# Mutating a nanobody against a bacterial cupin domain-containing protein

The target is a bacterial cupin domain-containing protein: MTAGTSSSVFLDVASEVEIPEEGTLTRVLYRDDQIRVVVFAFDEGQELTDHTAAVPAIVQVISGRIRLDLDGDPVELEPGSWVRMEANLTHAVLALEPSVMLLTLLRSA

The starting nanobody, numbered sequentially along its chain, is: EVQLLESGGGEVQPGGSLRLSCAASGFRLGDPSMSWYRQAPGKQREWVSHIFRGGDAYYAESVKGRFTISRDNAKNTLYLQMSSLRAEDTAVYYCARGIFDDEIVTKVWGQGTLVTVKP

In silico complex, binder last:
Amino acid sequence: MTAGTSSSVFLDVASEVEIPEEGTLTRVLYRDDQIRVVVFAFDEGQELTDHTAAVPAIVQVISGRIRLDLDGDPVELEPGSWVRMEANLTHAVLALEPSVMLLTLLRSA
Amino acid sequence: EVQLLESGGGEVQPGGSLRLSCAASGFRLGDPSMSWYRQAPGKQREWVSHIFRGGDAYYAESVKGRFTISRDNAKNTLYLQMSSLRAEDTAVYYCARGIFDDEIVTKVWGQGTLVTVKP
């Protein structure tokens, strides 16, 4: 992709990553001054400890099943789920089975 | 520097119990989510248990009902209480946490502690 294009298209987000055995893979799918889009591939039991982002974020599950803890309020996510987190909300992630998760960080312009 | 150090491994008879500890340095455990993993000889490392900030705990099917994950924030230590141990539980046990910095996941592992369940 080149800087300054009017659109970017990813027809099959899950194809951008392969789920590693006993591991986690990340790939920055897209970034500009307004957003950053990161695809995660988690094997079962892979996790992200409690953390925050300085910007609002959207989490979507592309495949698999993920437990998302939203500052002590856990929710189980399946494909089709959509979550918006305010900036600085503490959260943690556990993959309950091999999973692909999409994270969109909403940066200020 | 962030470090994790496991201890409490040893030899035990089938049906026995052990408590593993994971001491953290270079950061406070506080309430962060943490996991235990294990690696048996000749096998790939596998997930064992996870604890979330609020205390919700999850377990691999093979250990459910026999293992309990917990932590003591005053001691900055994560625990795995193992009971009804079986030969297949023989493994090096690791504590770990995944850290995400908006682009990259970095996994922090301990050095491991060996648990041997005698035949």

All structures and binding outcomes here are computed predictions, not measurements.

## D to H at position 31

Binder D31, in CDR1, only grazes target D50. How does D to H at position 31 look for binding? Unremarkable, with predicted binding about the same, so the parent sequence is kept. Histidine also just brushes D50, which suggests that this side chain contributes little.

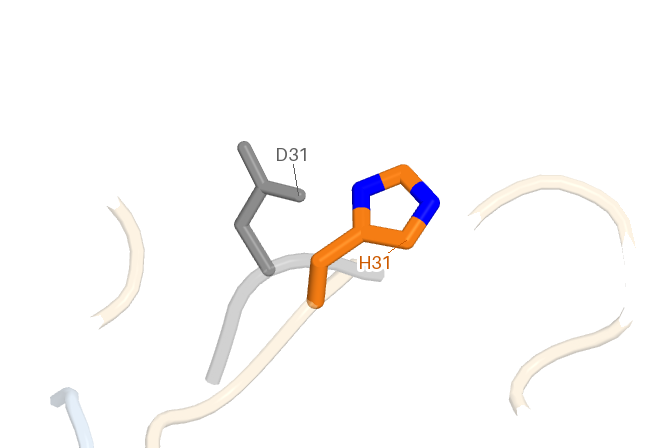
D to H at position 31, with the old side chain gray and the new one orange; target residues, blue in close-ups, are too distant to appear. Here and below, any dashes link polar atoms that lie close in one sampled model; the discussion ignores those that don't recur across predictions.

## G to M at position 98 and K to L at position 107

In CDR3, the backbone of binder G98 hydrogen-bonds to target E47 and T49, while binder K107 hydrogen-bonds to target Q46 and forms a salt bridge with E47. Does methionine at 98 with leucine at 107 improve, impair or maintain binding? It likely impairs it severely.

No reliable complex emerges. Crowding at 98 or lost polar contacts at 107 could be responsible, but the effects cannot be separated.

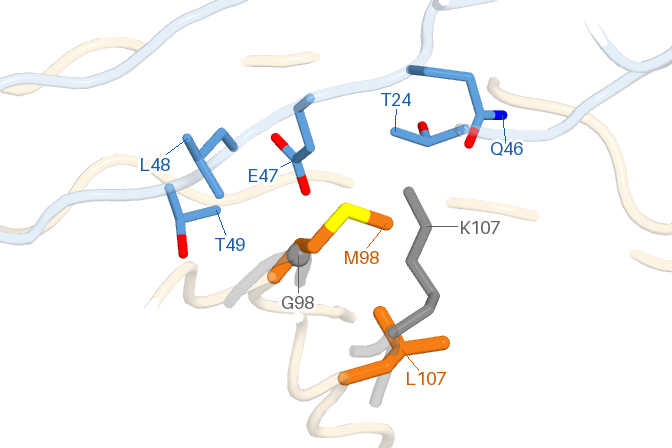
G to M at position 98 and K to L at position 107, near target Q46, E47 and T49.

## R to H at position 53

Binder R53, in CDR2, rests against target D50 and forms a salt bridge with target D71. Would histidine be a gain or a loss for binding? A predicted loss. The variant's placement is uncertain, but a shorter, mostly neutral side chain probably serves this acidic patch less well.

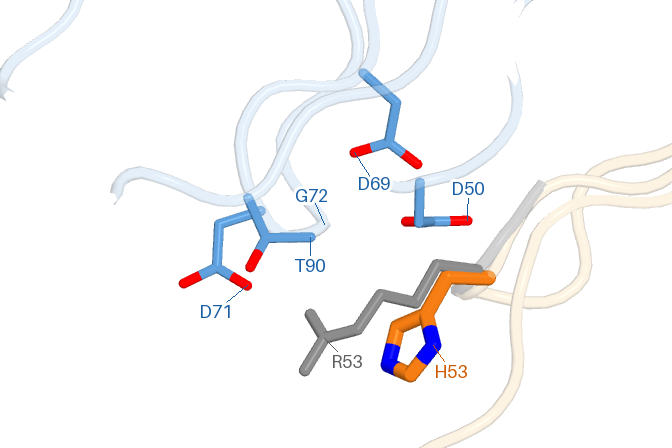
R to H at position 53, near target D50, D69 and D71.

## F to T at position 100

Binder F100, in CDR3, nestles among target V38, F40, L48 and L103. Is threonine here likely to hurt the interaction? Yes, it is predicted to. No dependable structure results, though small, polar threonine would presumably leave much of this hydrophobic patch uncovered.

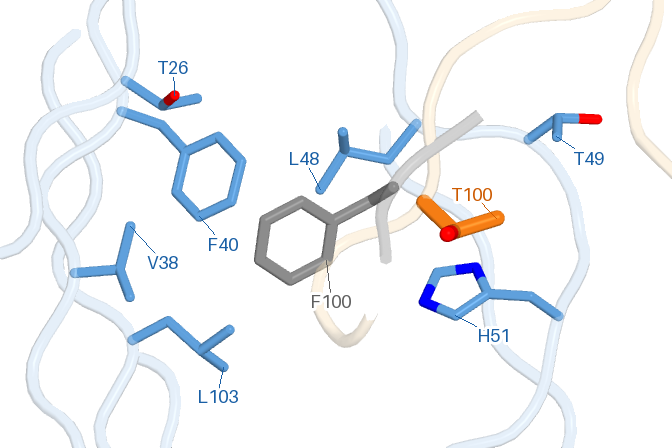
F to T at position 100, near target V38, F40, L48 and L103.

## G to H at position 98 and F to M at position 100

Binder G98 bonds through its backbone to target E47 and T49, and binder F100 covers the hydrophobic patch. Do histidine at 98 and methionine at 100 help, hurt or make no difference? Together they hurt predicted binding.

The complex cannot be modelled with confidence. Histidine may be too bulky, or methionine a poor substitute for the aromatic ring; neither mutation is tested alone.

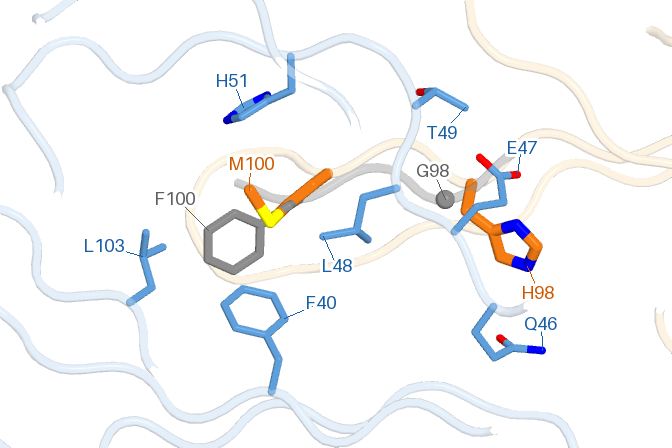
G to H at position 98 and F to M at position 100, near target F40, E47, L48 and T49.

## S to R at position 33

Binder S33, in CDR1, hydrogen-bonds to target T49 and D50 through its backbone, and to D50 through its hydroxyl. Does the arginine variant retain less affinity than the parent sequence? Yes, far less in the prediction. It finds no convincing position on the target. Although its charge suits D50, arginine probably cannot fit where serine does.

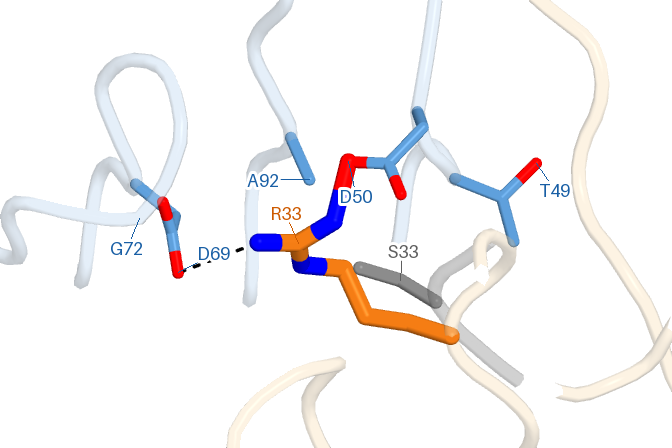
S to R at position 33, near target T49, D50 and D69.

## I to L at position 99

Binder I99, in CDR3, makes only glancing contact with target T49. How does leucine look for binding? Poor; predicted binding deteriorates, and the docking becomes uncertain. So slight a contact does not explain the loss.

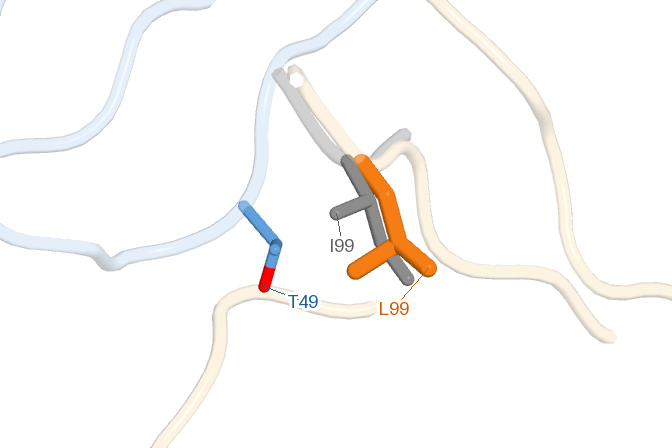
I to L at position 99, beside target T49.

## E to D at position 103

Binder E103, in CDR3, forms salt bridges with target R31 and R36, lies against V28 and R36, and bonds through its backbone to T26. Does aspartate improve, impair or maintain binding? It is predicted to improve it greatly, and this variant becomes the parent sequence.

D103 keeps the same partners, while binder D102 loses contact with target L105, so the contacts alone do not explain the gain. Perhaps the shorter side chain holds its charge near the arginines with less strain or flexibility.

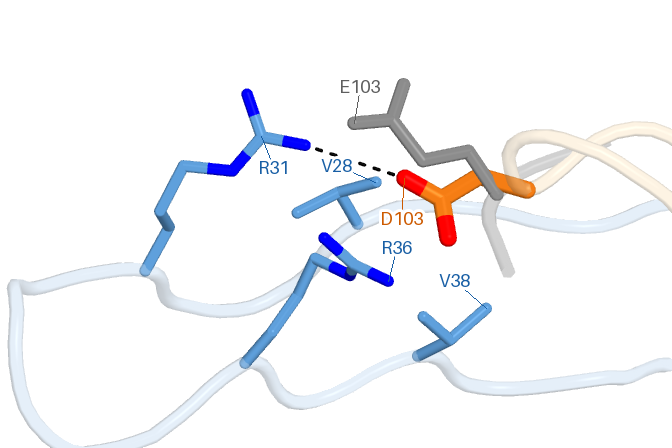
E to D at position 103, near target V28, R31 and R36.

## K to H at position 107

Binder K107 hydrogen-bonds to target Q46 and pairs its charge with target E47. Would histidine be a gain or a loss? A large loss in predicted binding. Histidine keeps the bond to Q46 but gives up the salt bridge, suggesting that lysine's charge or reach matters in this parent sequence.

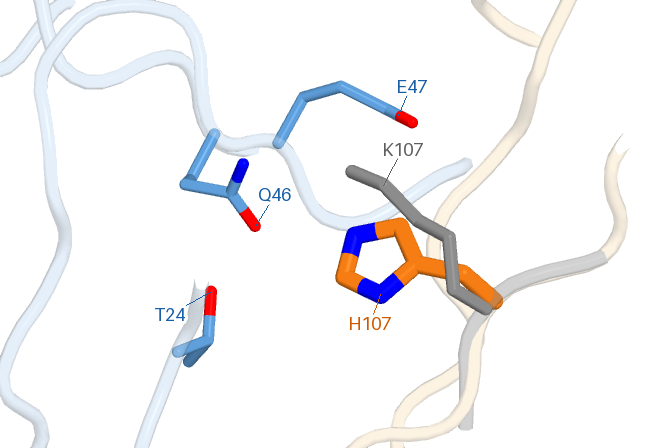
K to H at position 107, near target T24, Q46 and E47.

## H to Y at position 50

Binder H50, in CDR2, sits against target E47 and L94. Is tyrosine likely to hurt the interaction? Yes, the predicted damage is large. There is no trustworthy arrangement to inspect, but the bigger ring may overfill the space.

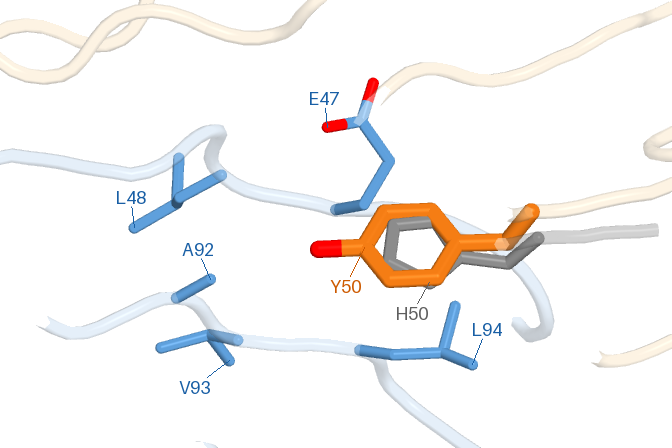
H to Y at position 50, near target E47, A92 and L94.

## F to Q at position 52

Binder F52, in CDR2, lies across target R67, D69, A92, V93 and L94. How would you rate glutamine: helpful, harmful or neutral? Very harmful to predicted binding. The variant has no well-defined binding mode, plausibly because a flexible amide cannot replace a broad, nonpolar ring on this surface.

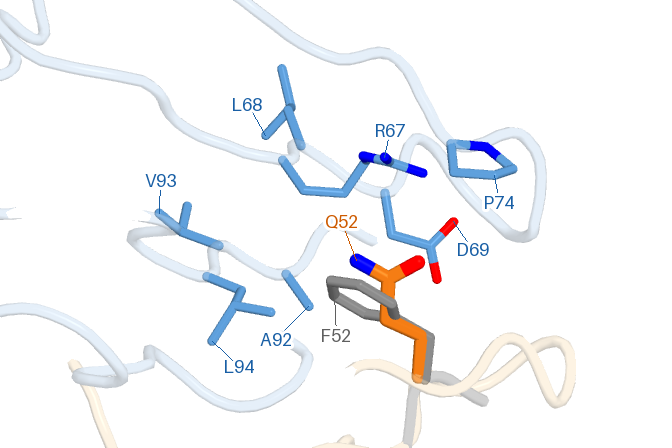
F to Q at position 52, near target R67, D69, A92, V93 and L94.

## V to T at position 105

Binder V105, in CDR3, contacts target T24, F40 and L48. Does the threonine variant retain less affinity than the parent sequence? Yes, it is predicted to retain less.

Threonine touches the same residues, while binder W47 loses contact with target E44. Since valine and threonine are similar in shape, the likely cost is placing a hydroxyl against hydrophobic F40 and L48.

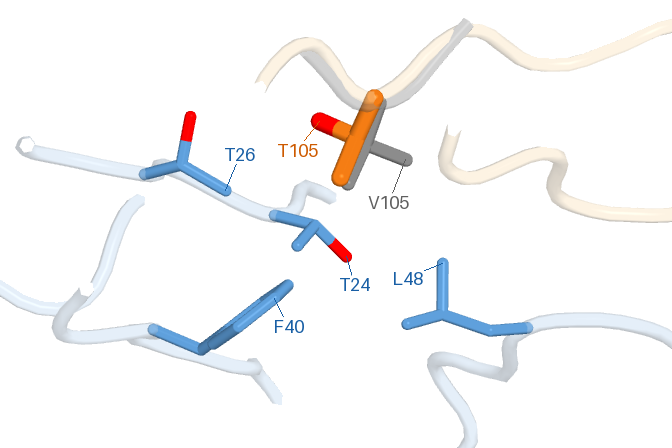
V to T at position 105, near target T24, F40 and L48.

## P to Y at position 32 and I to V at position 104

Binder P32, in CDR1, skims target T49 and D50, and binder I104, in CDR3, just reaches target T26. How do tyrosine at 32 and valine at 104 look for binding? Promising: predicted binding improves, and both mutations join the parent sequence.

Y32 now leans on T49, whereas V104 remains marginal. Binder framework residues Q44 and R45 lose contacts in the target's E21–E22 loop. The added packing by tyrosine may explain the gain, but neither mutation can be credited alone.

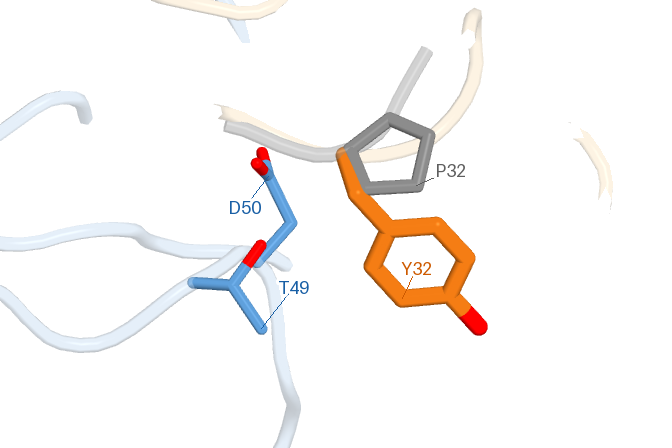
P to Y at position 32, near target T49 and D50.

## G to A at position 98

Binder G98 holds target E47 and T49 through backbone hydrogen bonds alone. Does alanine improve, impair or maintain binding? It is expected to improve it, and the mutation is carried forward.

A98 keeps those bonds and adds packing against E47, probably by filling a small gap. Binder S33 also gains a hydrogen bond to T49. The improvement comes even though binder Y37 loses its bond to target G45, binder K107 loses its salt bridge, and binder E46 approaches the like charge of target E22.

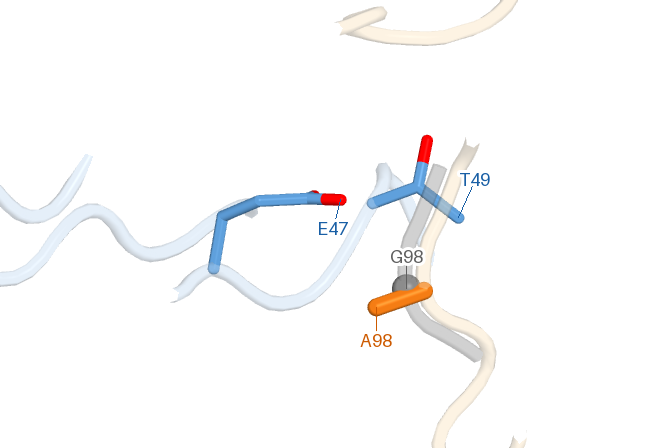
G to A at position 98, near target E47 and T49.

## A to N at position 98

Binder A98 fits against target E47 and retains the backbone bonds to E47 and T49. Would asparagine be a gain or a loss? A large loss in predicted binding.

Asparagine preserves these contacts and even adds a hydrogen bond to the E47 backbone, but binder V105 loses contact with target F40. A side chain larger than a methyl may displace CDR3, which would also fit the paired variants carrying methionine or histidine here.

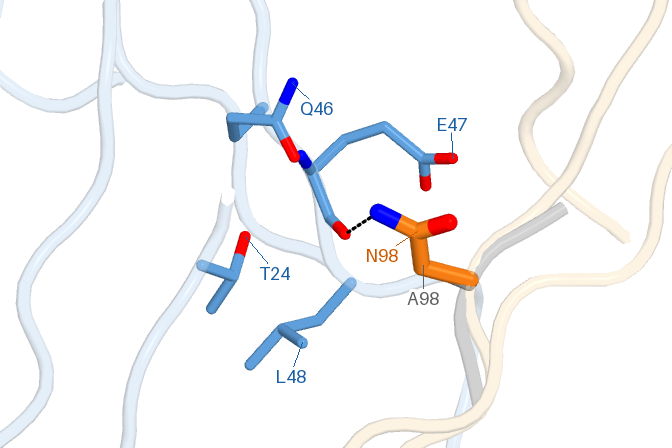
A to N at position 98, near target Q46, E47 and L48.

## D to K at position 103

Binder D103 pairs with target R31 and R36, touches V28 and bonds through its backbone to T26. Is lysine likely to hurt the interaction? Yes, predicted binding weakens. The backbone bond survives, but the salt bridges and packing vanish, and a positive charge now sits near the arginines, where it is probably repelled.

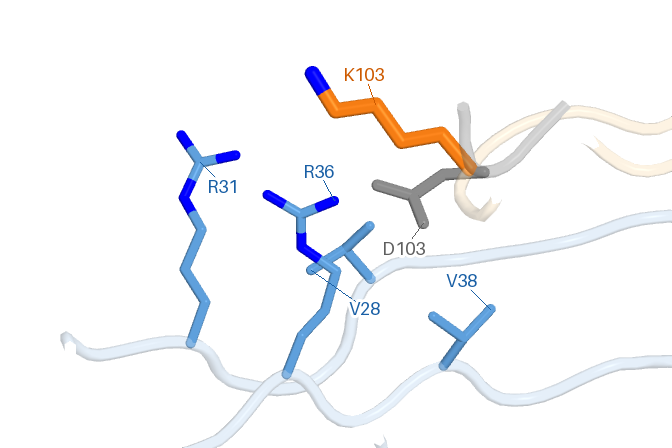
D to K at position 103, near target V28, R31 and R36.

## What this target wants from a binder

The best design combines P to Y at position 32, G to A at position 98, E to D at position 103 and I to V at position 104. Its interface is confidently modelled, and it is predicted to bind far better than the starting nanobody.

Its sequence is: EVQLLESGGGEVQPGGSLRLSCAASGFRLGDYSMSWYRQAPGKQREWVSHIFRGGDAYYAESVKGRFTISRDNAKNTLYLQMSSLRAEDTAVYYCARAIFDDDVVTKVWGQGTLVTVKP

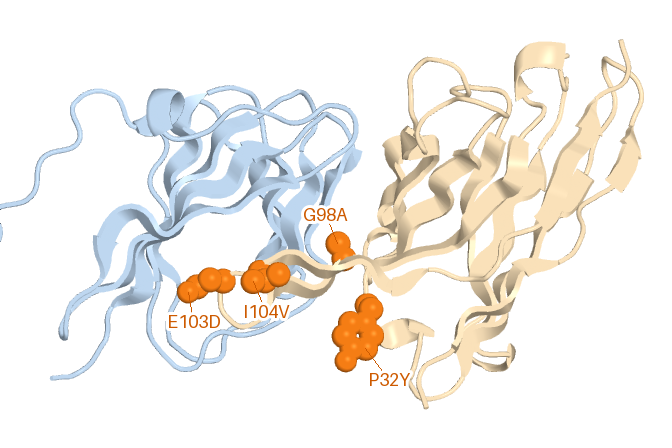
The whole final complex, with the target pale blue, the binder pale orange and side chains that differ from the start as orange spheres.

In the binder's CDR3, the predictions favor a short acid at 103 facing target R31 and R36, and nonpolar F100 and V105 over target F40 and L48. Alanine does best at 98, where the backbone bonds to target E47 and T49. Lysine is preferred at 107, near target Q46, although its salt bridge is absent from the best design.

In CDR1 and CDR2, they favor small, polar S33 beside target T49 and D50, positive R53 against target D50 and D71, and the rings of H50 and F52 around target L94. Binder Y32 and V104 are supported only as a pair, and position 31 accepts either aspartate or histidine.

The predictions argue against extra bulk at binder positions 33 and 50, the larger residues tried at 98, polar replacements at 52, 100 and 105, histidine at 53 or 107, and positive charge at 103. Even conservative mutations deserve a check: aspartate for glutamate at 103 greatly improves predicted binding, while leucine for isoleucine at 99 weakens it.